# Mutating a minibinder against an archaeal DDE domain protein

The target, a DDE domain-containing protein from Candidatus Calditenuaceae archaeon HR02: MFMGFLDGLRTPVPVVLYALFLIDDTEVRLGGSSAWFFIAYEPLERKILGMWLSWTRNQLVVERFLRELVRRFGRHPVYADGGSHYLAACKSLGLEHRV

The starting binder: EISLSDFMNALAQVLKEELGFKNLAVMFFPGGDDEDEVFLITTEKHSPKAVKRIKEIAKEVEKKLQ

Here is the predicted structure of the unmutated complex.
């Protein structure tokens, strides 16, 4: 399994000091199936950092999303609900999890 | 028969039109067995209310693609 290629031209962003990731998820129905839509927001910089859509809501999906956030924006505490998928993903990546 | 890509492309279009998102990148990841995962990224500032609006738009896109 390989991760899809990353856009080698990540938007060139001036150096910005991010402080935290605020993550929310919600269900959307597609063709009779449930998909899970995730949004990451940095409230101090007032930025939407990314949105992720997957057929599953588990540790692996959250890990992939968080890994992309860390690659792009650095390592920061993750604020999300107390779901086990967030706890496990944060633990796996060595990120601080706040509820 | 609606793919994750179909949804995210439709969502990205509405985000550009209604919220002025620029520089959206859509990336596709094989997400393990039998799934593709889609990632949208932006560098534009938005108010905290934008998160609520994006969730509403996602519901509108869901309905449109029924």
């Amino acid at each position: 399994m390989f991760m899809g290629f990353l856009d080698g031209l990540r938007t060139p962003v001036p150096v910005v000091l991010y402080a935290l990731f605020l993550i929310d998820d919600t269900e959307v129905r597609l063709g009779g199936s449930s998909a899970w839509f995730f949004i990451a927001y940095e409230p101090l910089e007032r930025k939407i950092l990314g949105m992720w859509l997957s057929w599953t809501r588990n540790q692996l999906v959250v890990e992939r999303f968080l890994r992309e956030l860390v690659r792009r924006f650095g390592r920061h505490p993750v604020y999300a609900d107390g779901g086990s998928h967030y706890l496990a993903a944060c633990k796996s990546l060595g990120l601080e999890h706040r509820v | 028969e609606i793919s994750l890509s179909d949804f995210m492309n439709a969502l990205a279009q509405v985000l550009k039109e209604e919220l002025g998102f620029k520089n959206l990148a859509v990336m596709f990841f094989p997400g393990g067995d039998d799934e593709d995962e889609v990632f949208l990224i932006t560098t534009e500032k938005h108010s905290p209310k934008a998160v609520k609006r994006i969730k509403e738009i996602a519901k509108e896109v869901e309905k449109k693609l029924q």

The site centres on a target strand whose Met51 and Leu53 pair, backbone to backbone, with the binder's second strand. The binder's helices cover a hydrophobic patch that includes target Val28, Phe37, Ile39 and Ile48, while its strands meet target Trp52, Arg64, Glu68 and Arg72.

Both the structures and the consequences of each mutation are inferred by computation, not measured. Each mutant is made from, and compared with, the best binder so far, called the template.

## Leu4 to Val

Leu4, in the binder's first helix, rests against target Leu53, Ser54 and Trp55. What happens when it shortens to Val?

Prediction: Predicted affinity decreases. Val4 no longer reaches target Ser54, and binder Met8 loses target Met51, so leucine's length probably helps seat the helix. The template keeps Leu4.

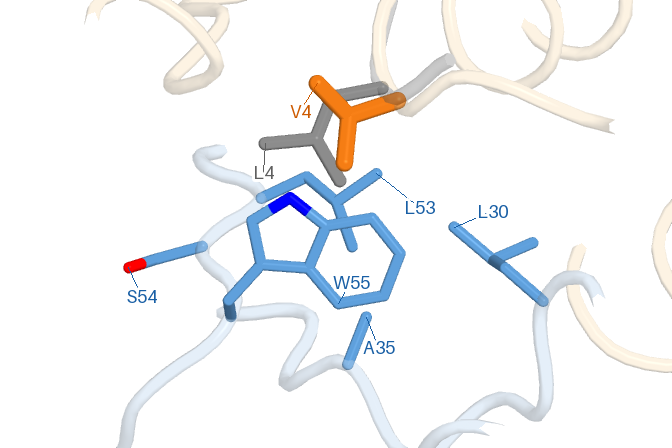
Leu4 (gray) to Val (orange), with target residues including Leu53, Ser54 and Trp55 in blue. These views use one predicted model apiece and draw its polar contacts as dashes; some don't hold up in repeat predictions, and the text doesn't count them.

## Ala58 to Met

Ala58, in the second helix, touches target Phe37. How does the longer Met fare?

Prediction: There is a large decrease in predicted affinity, and Ala58 stays. Met58 adds target Thr26 and Val28, but binder Phe29 and Phe39 lose contacts elsewhere. The extra bulk may shift the whole binder.

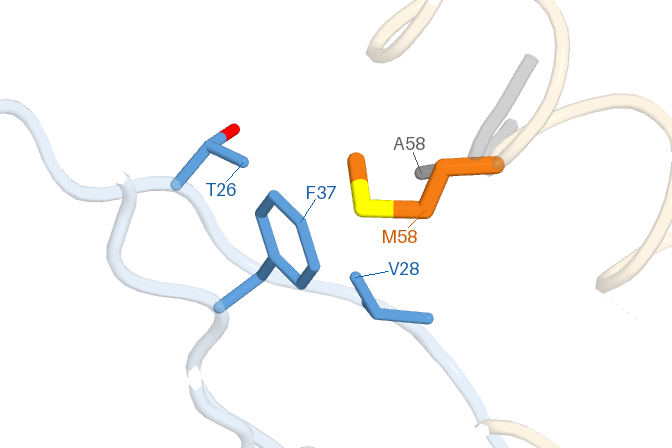
Ala58 to Met beside target Thr26, Val28 and Phe37.

## Thr43 to Asp, His46 to Gln, Pro48 to Leu

In the loop before the second helix, Thr43 grazes target Lys47, while His46 lies against target Ile48 and hydrogen-bonds through its backbone to target Tyr41 and Arg46. Binder Pro48 rests on that tyrosine. What do Asp, Gln and Leu do in their places?

Prediction: Predicted affinity holds about level, and the template is unchanged. Asp43 gains a salt bridge to target Lys47 and a hydrogen bond to target Tyr18, Gln46 preserves the old contacts, and Leu48 adds a backbone bond to target Tyr41. Lost packing at binder Phe39 may offset these gains.

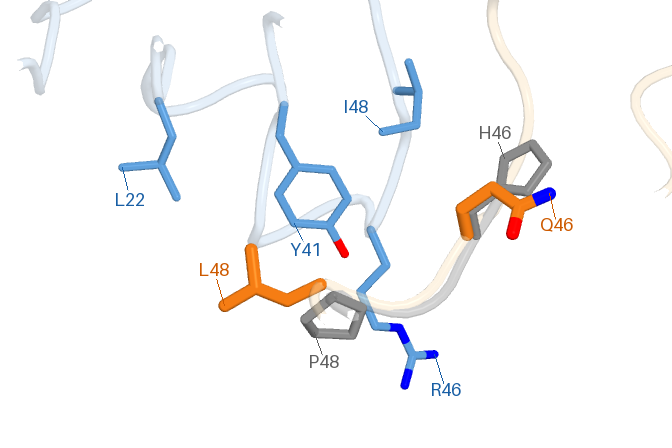
His46 to Gln and Pro48 to Leu near target Tyr41, Arg46 and Ile48.

## Ile41 to Ala

Ile41, on the second strand, leans on target Arg72 and Phe73. What follows from trimming it to Ala?

Prediction: Predicted affinity increases, and this mutant becomes the template. Ala41 only brushes target Arg72, which binder Phe39 also loses. However, binder Asp36 gains a backbone bond with target Trp55, and binder Lys55 settles against target Asp24. A smaller side chain may let the strands pair more fully.

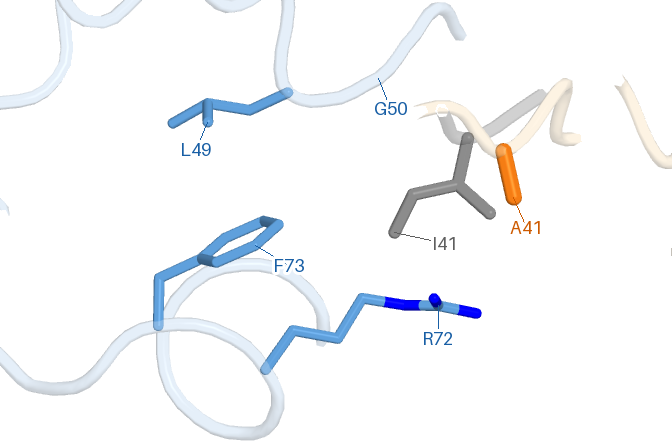
Ile41 to Ala with target Leu49, Gly50, Arg72 and Phe73.

## Pro48 to Glu

Pro48 opens the second helix against target Tyr41. What if it becomes Glu?

Prediction: The mutation decreases predicted affinity and is dropped. Glu48 still meets the tyrosine and adds a backbone bond to it, but binder Asp36 loses its bond with target Trp55. A nonpolar residue may suit this aromatic neighbour better.

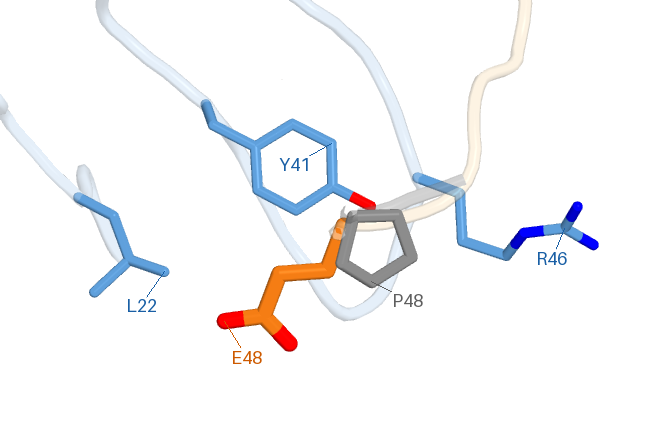
Pro48 to Glu near target Leu22, Tyr41 and Arg46.

## Leu4 to Ile, Phe39 to Ile, Glu44 to Lys

Leu4 covers target Leu53 through Trp55, and Phe39, on the second strand, contacts target Gly50, Trp52, Phe65 and Glu68. Loop residue Glu44 pairs its backbone with target Ile48. What comes of two isoleucines and a charge reversal?

Prediction: Predicted affinity decreases sharply, and the template stands. No reliable bound arrangement emerges, so contacts cannot explain the result. Losing the Phe39 ring is a plausible cause, but that mutation is not isolated.

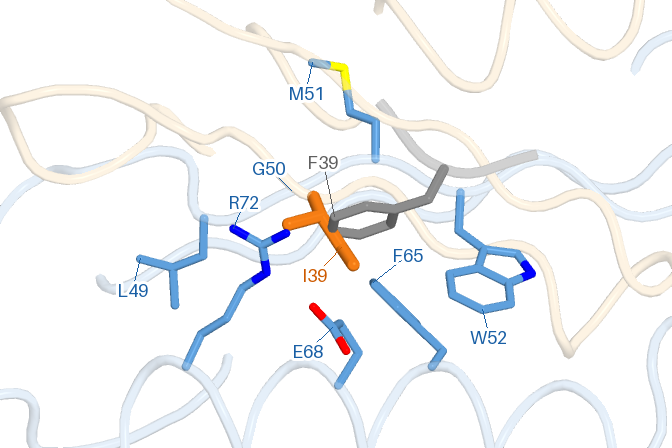
Phe39 to Ile, overlaid on the template's pose, among target Trp52, Phe65, Glu68 and Arg72.

## Thr43 to Ser

In the current template, Thr43 touches target Phe73. Does removing its methyl group matter?

Prediction: Predicted affinity increases, so Ser43 is carried forward. It keeps the same contact, while binder Glu37 gains hydrogen bonds to target Trp52 and Ser54, and binder Phe39 regains target Arg72. Binder Asp36 loses its backbone bond. Less bulk in the loop may let the adjoining strand resettle.

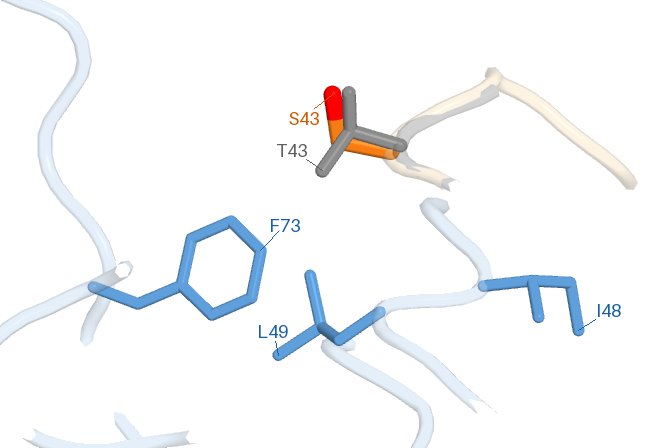
Thr43 to Ser with target Ile48, Leu49 and Phe73.

## Val38 to Ala

Val38, on the second strand, bonds to target Leu53 through the backbone. How does Ala compare?

Prediction: Ala decreases predicted affinity, and Val38 remains. The backbone bond survives, though binder Met8 loses target Met51. Valine's greater preference for strands probably helps hold this segment in shape.

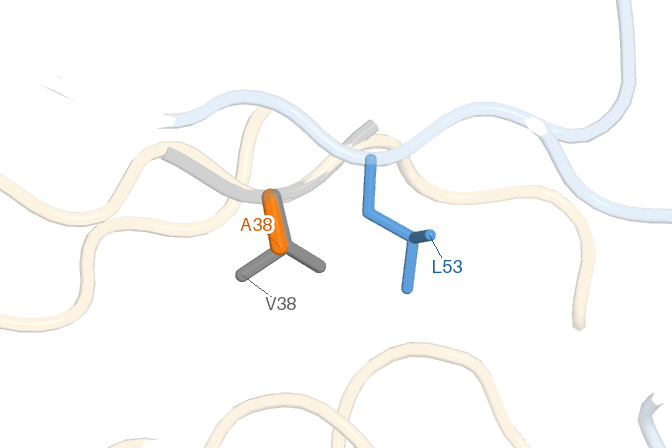
Val38 to Ala beside target Leu53.

## His46 to Tyr

His46 lies on target Ile48, with backbone bonds to target Tyr41 and Arg46. What does the larger ring of Tyr do here?

Prediction: A steep decrease in predicted affinity leaves the template as it is. Tyr46 lies against target Arg46 and Lys47 instead, giving up target Ile48 and the bond to target Tyr41. The ring seems too large for the original niche.

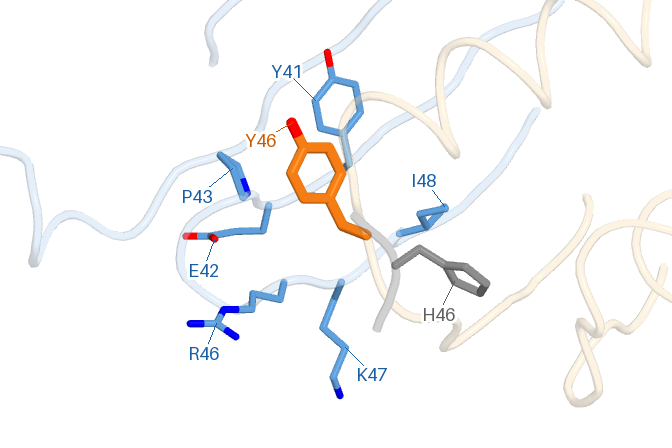
His46 to Tyr among target Tyr41, Arg46, Lys47 and Ile48.

## His46 to Asp

And if the same histidine, resting on target Ile48, becomes a short, charged Asp?

Prediction: Predicted affinity again decreases greatly, and the mutant is set aside. Asp46 retains only the backbone bond with target Arg46. A carboxylate is probably a poor cover for the hydrophobic isoleucine.

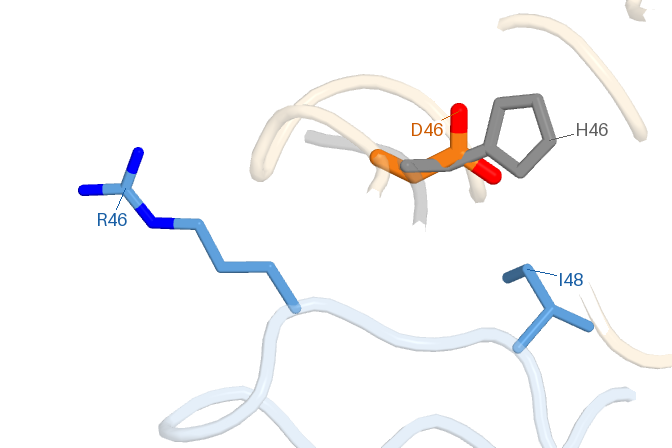
His46 to Asp with target Arg46 and Ile48.

## Asp34 to Glu

Asp34 sits in the loop between the binder's strands, with no lasting target contact. What is the effect of lengthening it to Glu?

Prediction: Predicted affinity decreases, so Asp34 is kept. Glu34 finds no steady partner either, yet binder Glu37 loses its hydrogen bond to target Trp52, and binder Phe39 loses target Arg72. The effect appears indirect, perhaps through the loop's shape.

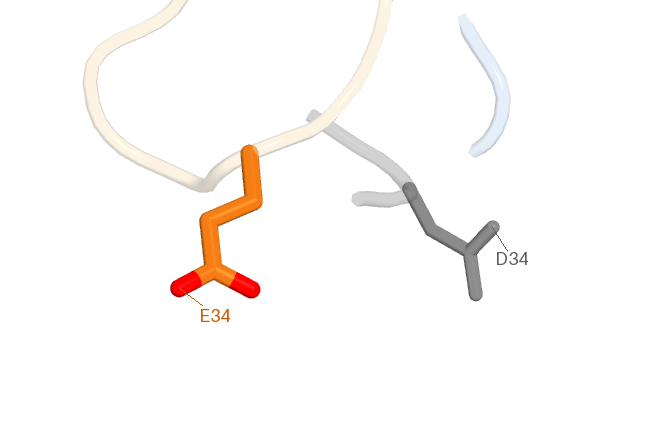
Asp34 to Glu, with the template overlaid on the mutant's pose and no target residue near enough to draw.

## Asp36 to Glu, His46 to Gln, Ser47 to Pro

Asp36, on the second strand, skims target Ser54 and Trp55. In the loop, His46 covers target Ile48, and Ser47 lightly touches target Tyr41 and Arg46. How do Glu, Gln and Pro fare together?

Prediction: Together they increase predicted affinity, and all three enter the template. Glu36 has no stable target contact, while Gln46 and Pro47 match their predecessors, so the contacts offer no explanation. Proline may stiffen the loop, but no single mutation can take the credit.

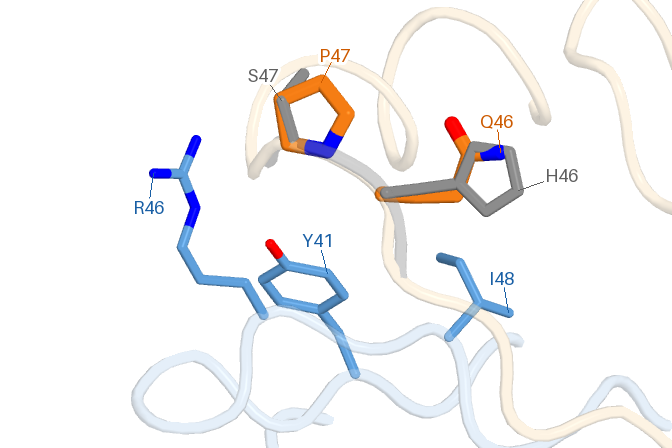
His46 to Gln and Ser47 to Pro beside target Tyr41, Arg46 and Ile48.

## Met8 to Phe, Glu37 to Ser, Val38 to Glu

Met8, in the first helix, contacts target Phe37, Met51, Trp52 and Leu53. Binder Glu37 hydrogen-bonds to target Trp52 and Ser54 and forms a salt bridge with target Arg64, while binder Val38 pairs with target Leu53. What happens with Phe, Ser and Glu?

Prediction: Predicted affinity decreases markedly, and none is retained. Phe8 misses target Met51, Ser37 lacks the hydrogen bonds and salt bridge, and Glu38 keeps the backbone pairing. The lost polar network may matter, though any of the three could contribute.

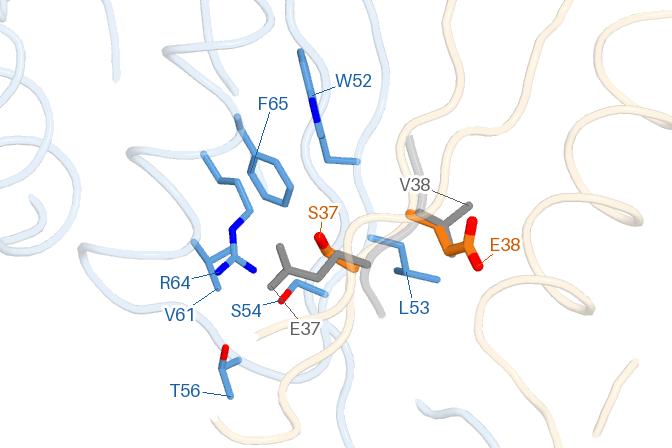
Glu37 to Ser and Val38 to Glu near target Trp52, Leu53, Ser54 and Arg64.

## Leu11 to Pro

Leu11 reaches from the first helix to target Phe37. What does Pro do in its place?

Prediction: The decrease in predicted affinity is large, and the binder cannot be placed with confidence. Proline lacks the amide hydrogen needed within a helix, so it probably distorts this one. Leu11 stays.

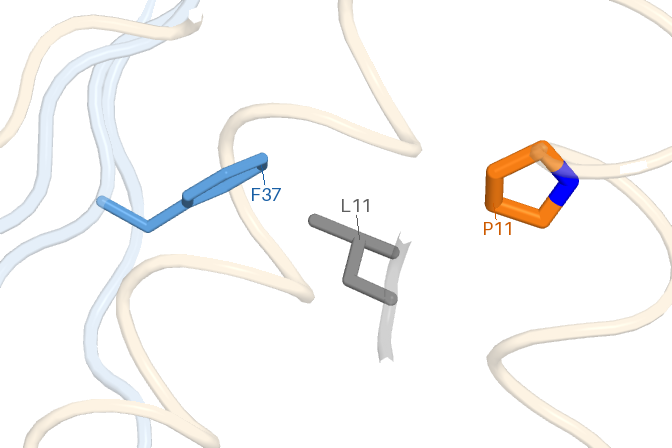
Leu11 to Pro, overlaid on the template's pose, beside target Phe37.

## Lys59 to Arg

Lys59, in the second helix, hydrogen-bonds to the backbone of target Glu27. What if Arg supplies the positive charge?

Prediction: Predicted affinity decreases strongly, and Lys59 is kept. With no dependable pose, there are no contacts to say why. Arginine's broader tip might not fit where lysine's does.

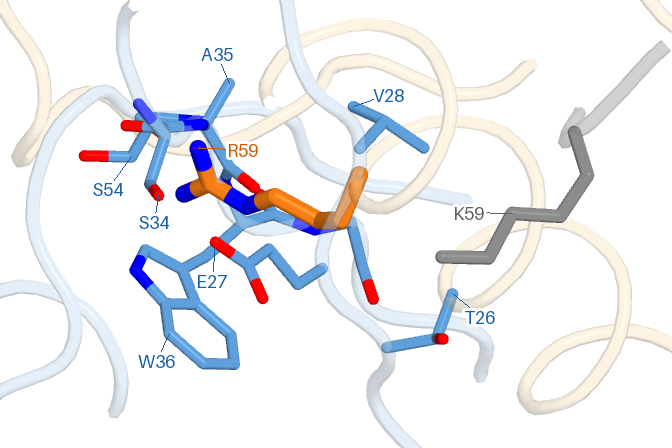
Lys59 to Arg, overlaid on the template's pose, near target Thr26, Glu27 and Val28.

## Phe7 to Leu, Phe39 to Leu, Ala58 to Ile

Phe7, in the first helix, covers target Val28, Leu30 and Leu53. Binder Phe39 spans from target Trp52 to target Phe65, Glu68 and Arg72, and binder Ala58 meets target Phe37. How does the binder fare with Leu, Leu and Ile?

Prediction: This mutant shows a large decrease in predicted affinity and is discarded. Leu7 loses target Val28, Ile58 picks it up, and Leu39 holds only target Trp52. Lost aromatic packing and crowding at position 58 are both plausible causes.

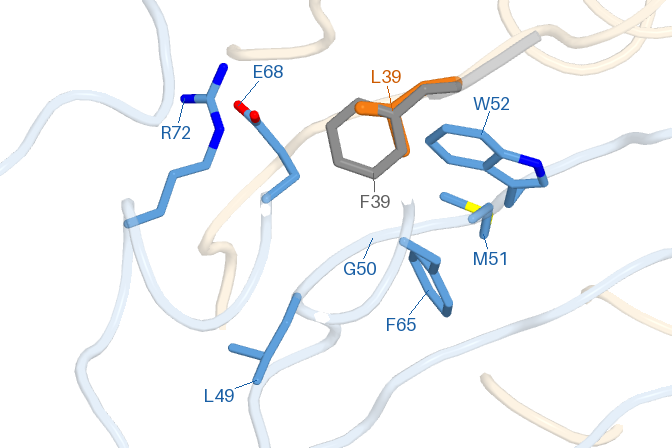
Phe39 to Leu among target Trp52, Phe65, Glu68 and Arg72.

## Leu4 to Trp

Leu4 still sits against target Leu53, Ser54 and Trp55. What does the much larger Trp bring?

Prediction: Predicted affinity decreases substantially, so Leu4 remains. Trp4 touches the same residues, but binder Met8 loses target Phe37 and Trp52. Taken with the Val mutant, this suggests that leucine's size seats the helix best.

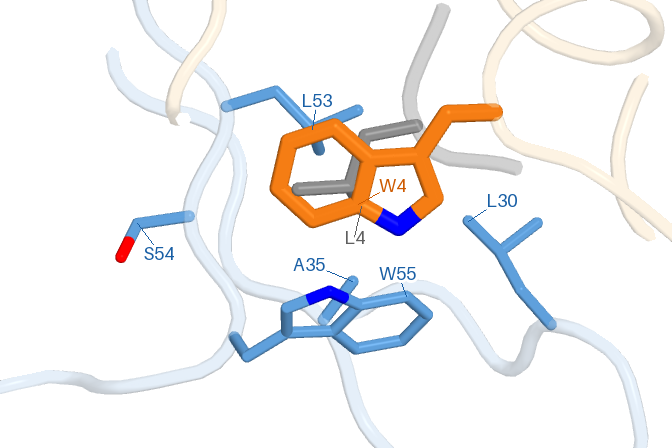
Leu4 to Trp with target Leu53, Ser54 and Trp55.

## Pro30 to Trp, Lys45 to Tyr, Gln66 to Tyr

Pro30, on the first strand, grazes target Arg64. Loop residue Lys45 makes a salt bridge and hydrogen bond with target Glu45, and the binder's terminal Gln66 bonds to the backbone of target Arg29. What if all three become aromatic?

Prediction: Predicted affinity decreases by a wide margin, and the template stands. Trp30 has no steady contact, Tyr45 only skims the target, and Tyr66 trades its hydrogen bond for contact with target Gly31. The rings probably fail to repay the lost polar interactions.

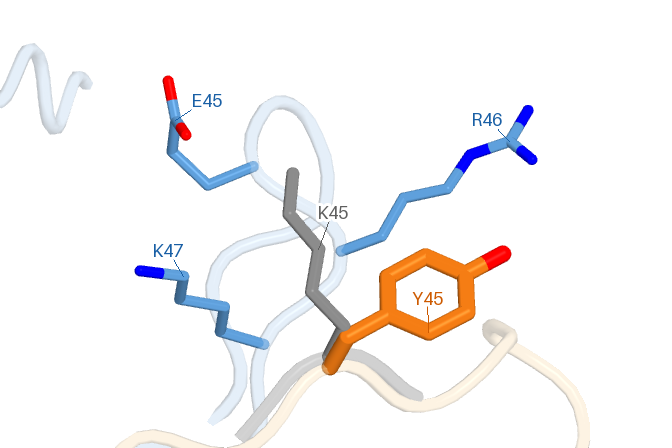
Lys45 to Tyr beside target Glu45, Arg46 and Lys47.

## The resulting binder

The best design carries Asp36 to Glu, Ile41 to Ala, Thr43 to Ser, His46 to Gln and Ser47 to Pro. Its interface is modelled with confidence, and its predicted affinity is far above the starting binder's.

Its sequence: EISLSDFMNALAQVLKEELGFKNLAVMFFPGGDDEEEVFLATSEKQPPKAVKRIKEIAKEVEKKLQ

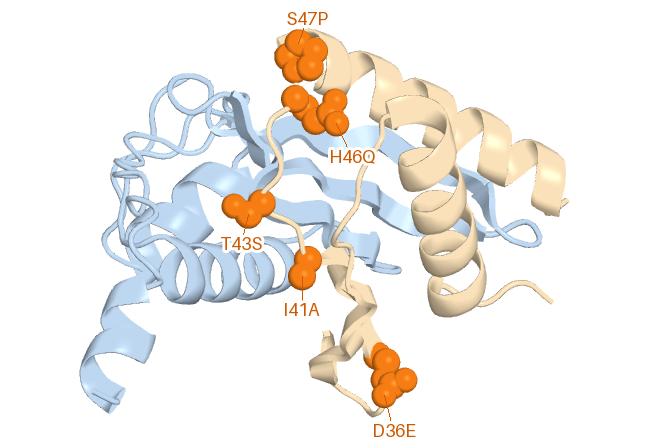
The whole final complex, with the target pale blue, the binder pale orange and the mutated side chains as orange spheres.

## What this target wants from a binder

The predictions favor a strand that pairs with target Met51 and Leu53 through binder Leu40 and Val38. On that strand, they favor an aromatic Phe39 between target Trp52 and the target helix, and an acidic Glu37 facing target Ser54 and Arg64, although both are changed only alongside other mutations.

Over the hydrophobic patch, the favored binder presents nonpolar Leu4, Phe7, Met8, Leu11 and Ile54, with Lys45, Lys55, Lys59 and Glu62 making polar contacts around the rim. Small side chains do best at binder positions 41, 43 and 58, and His or Gln at 46 covers target Ile48.

The predictions argue against proline within the first helix, Val or Trp at binder position 4, Ala at 38, Tyr or Asp at 46, Glu at 48 and bulk at 58. Even swaps that preserve charge, at 34 and 59, decrease predicted affinity, so each mutation is best judged across the whole interface.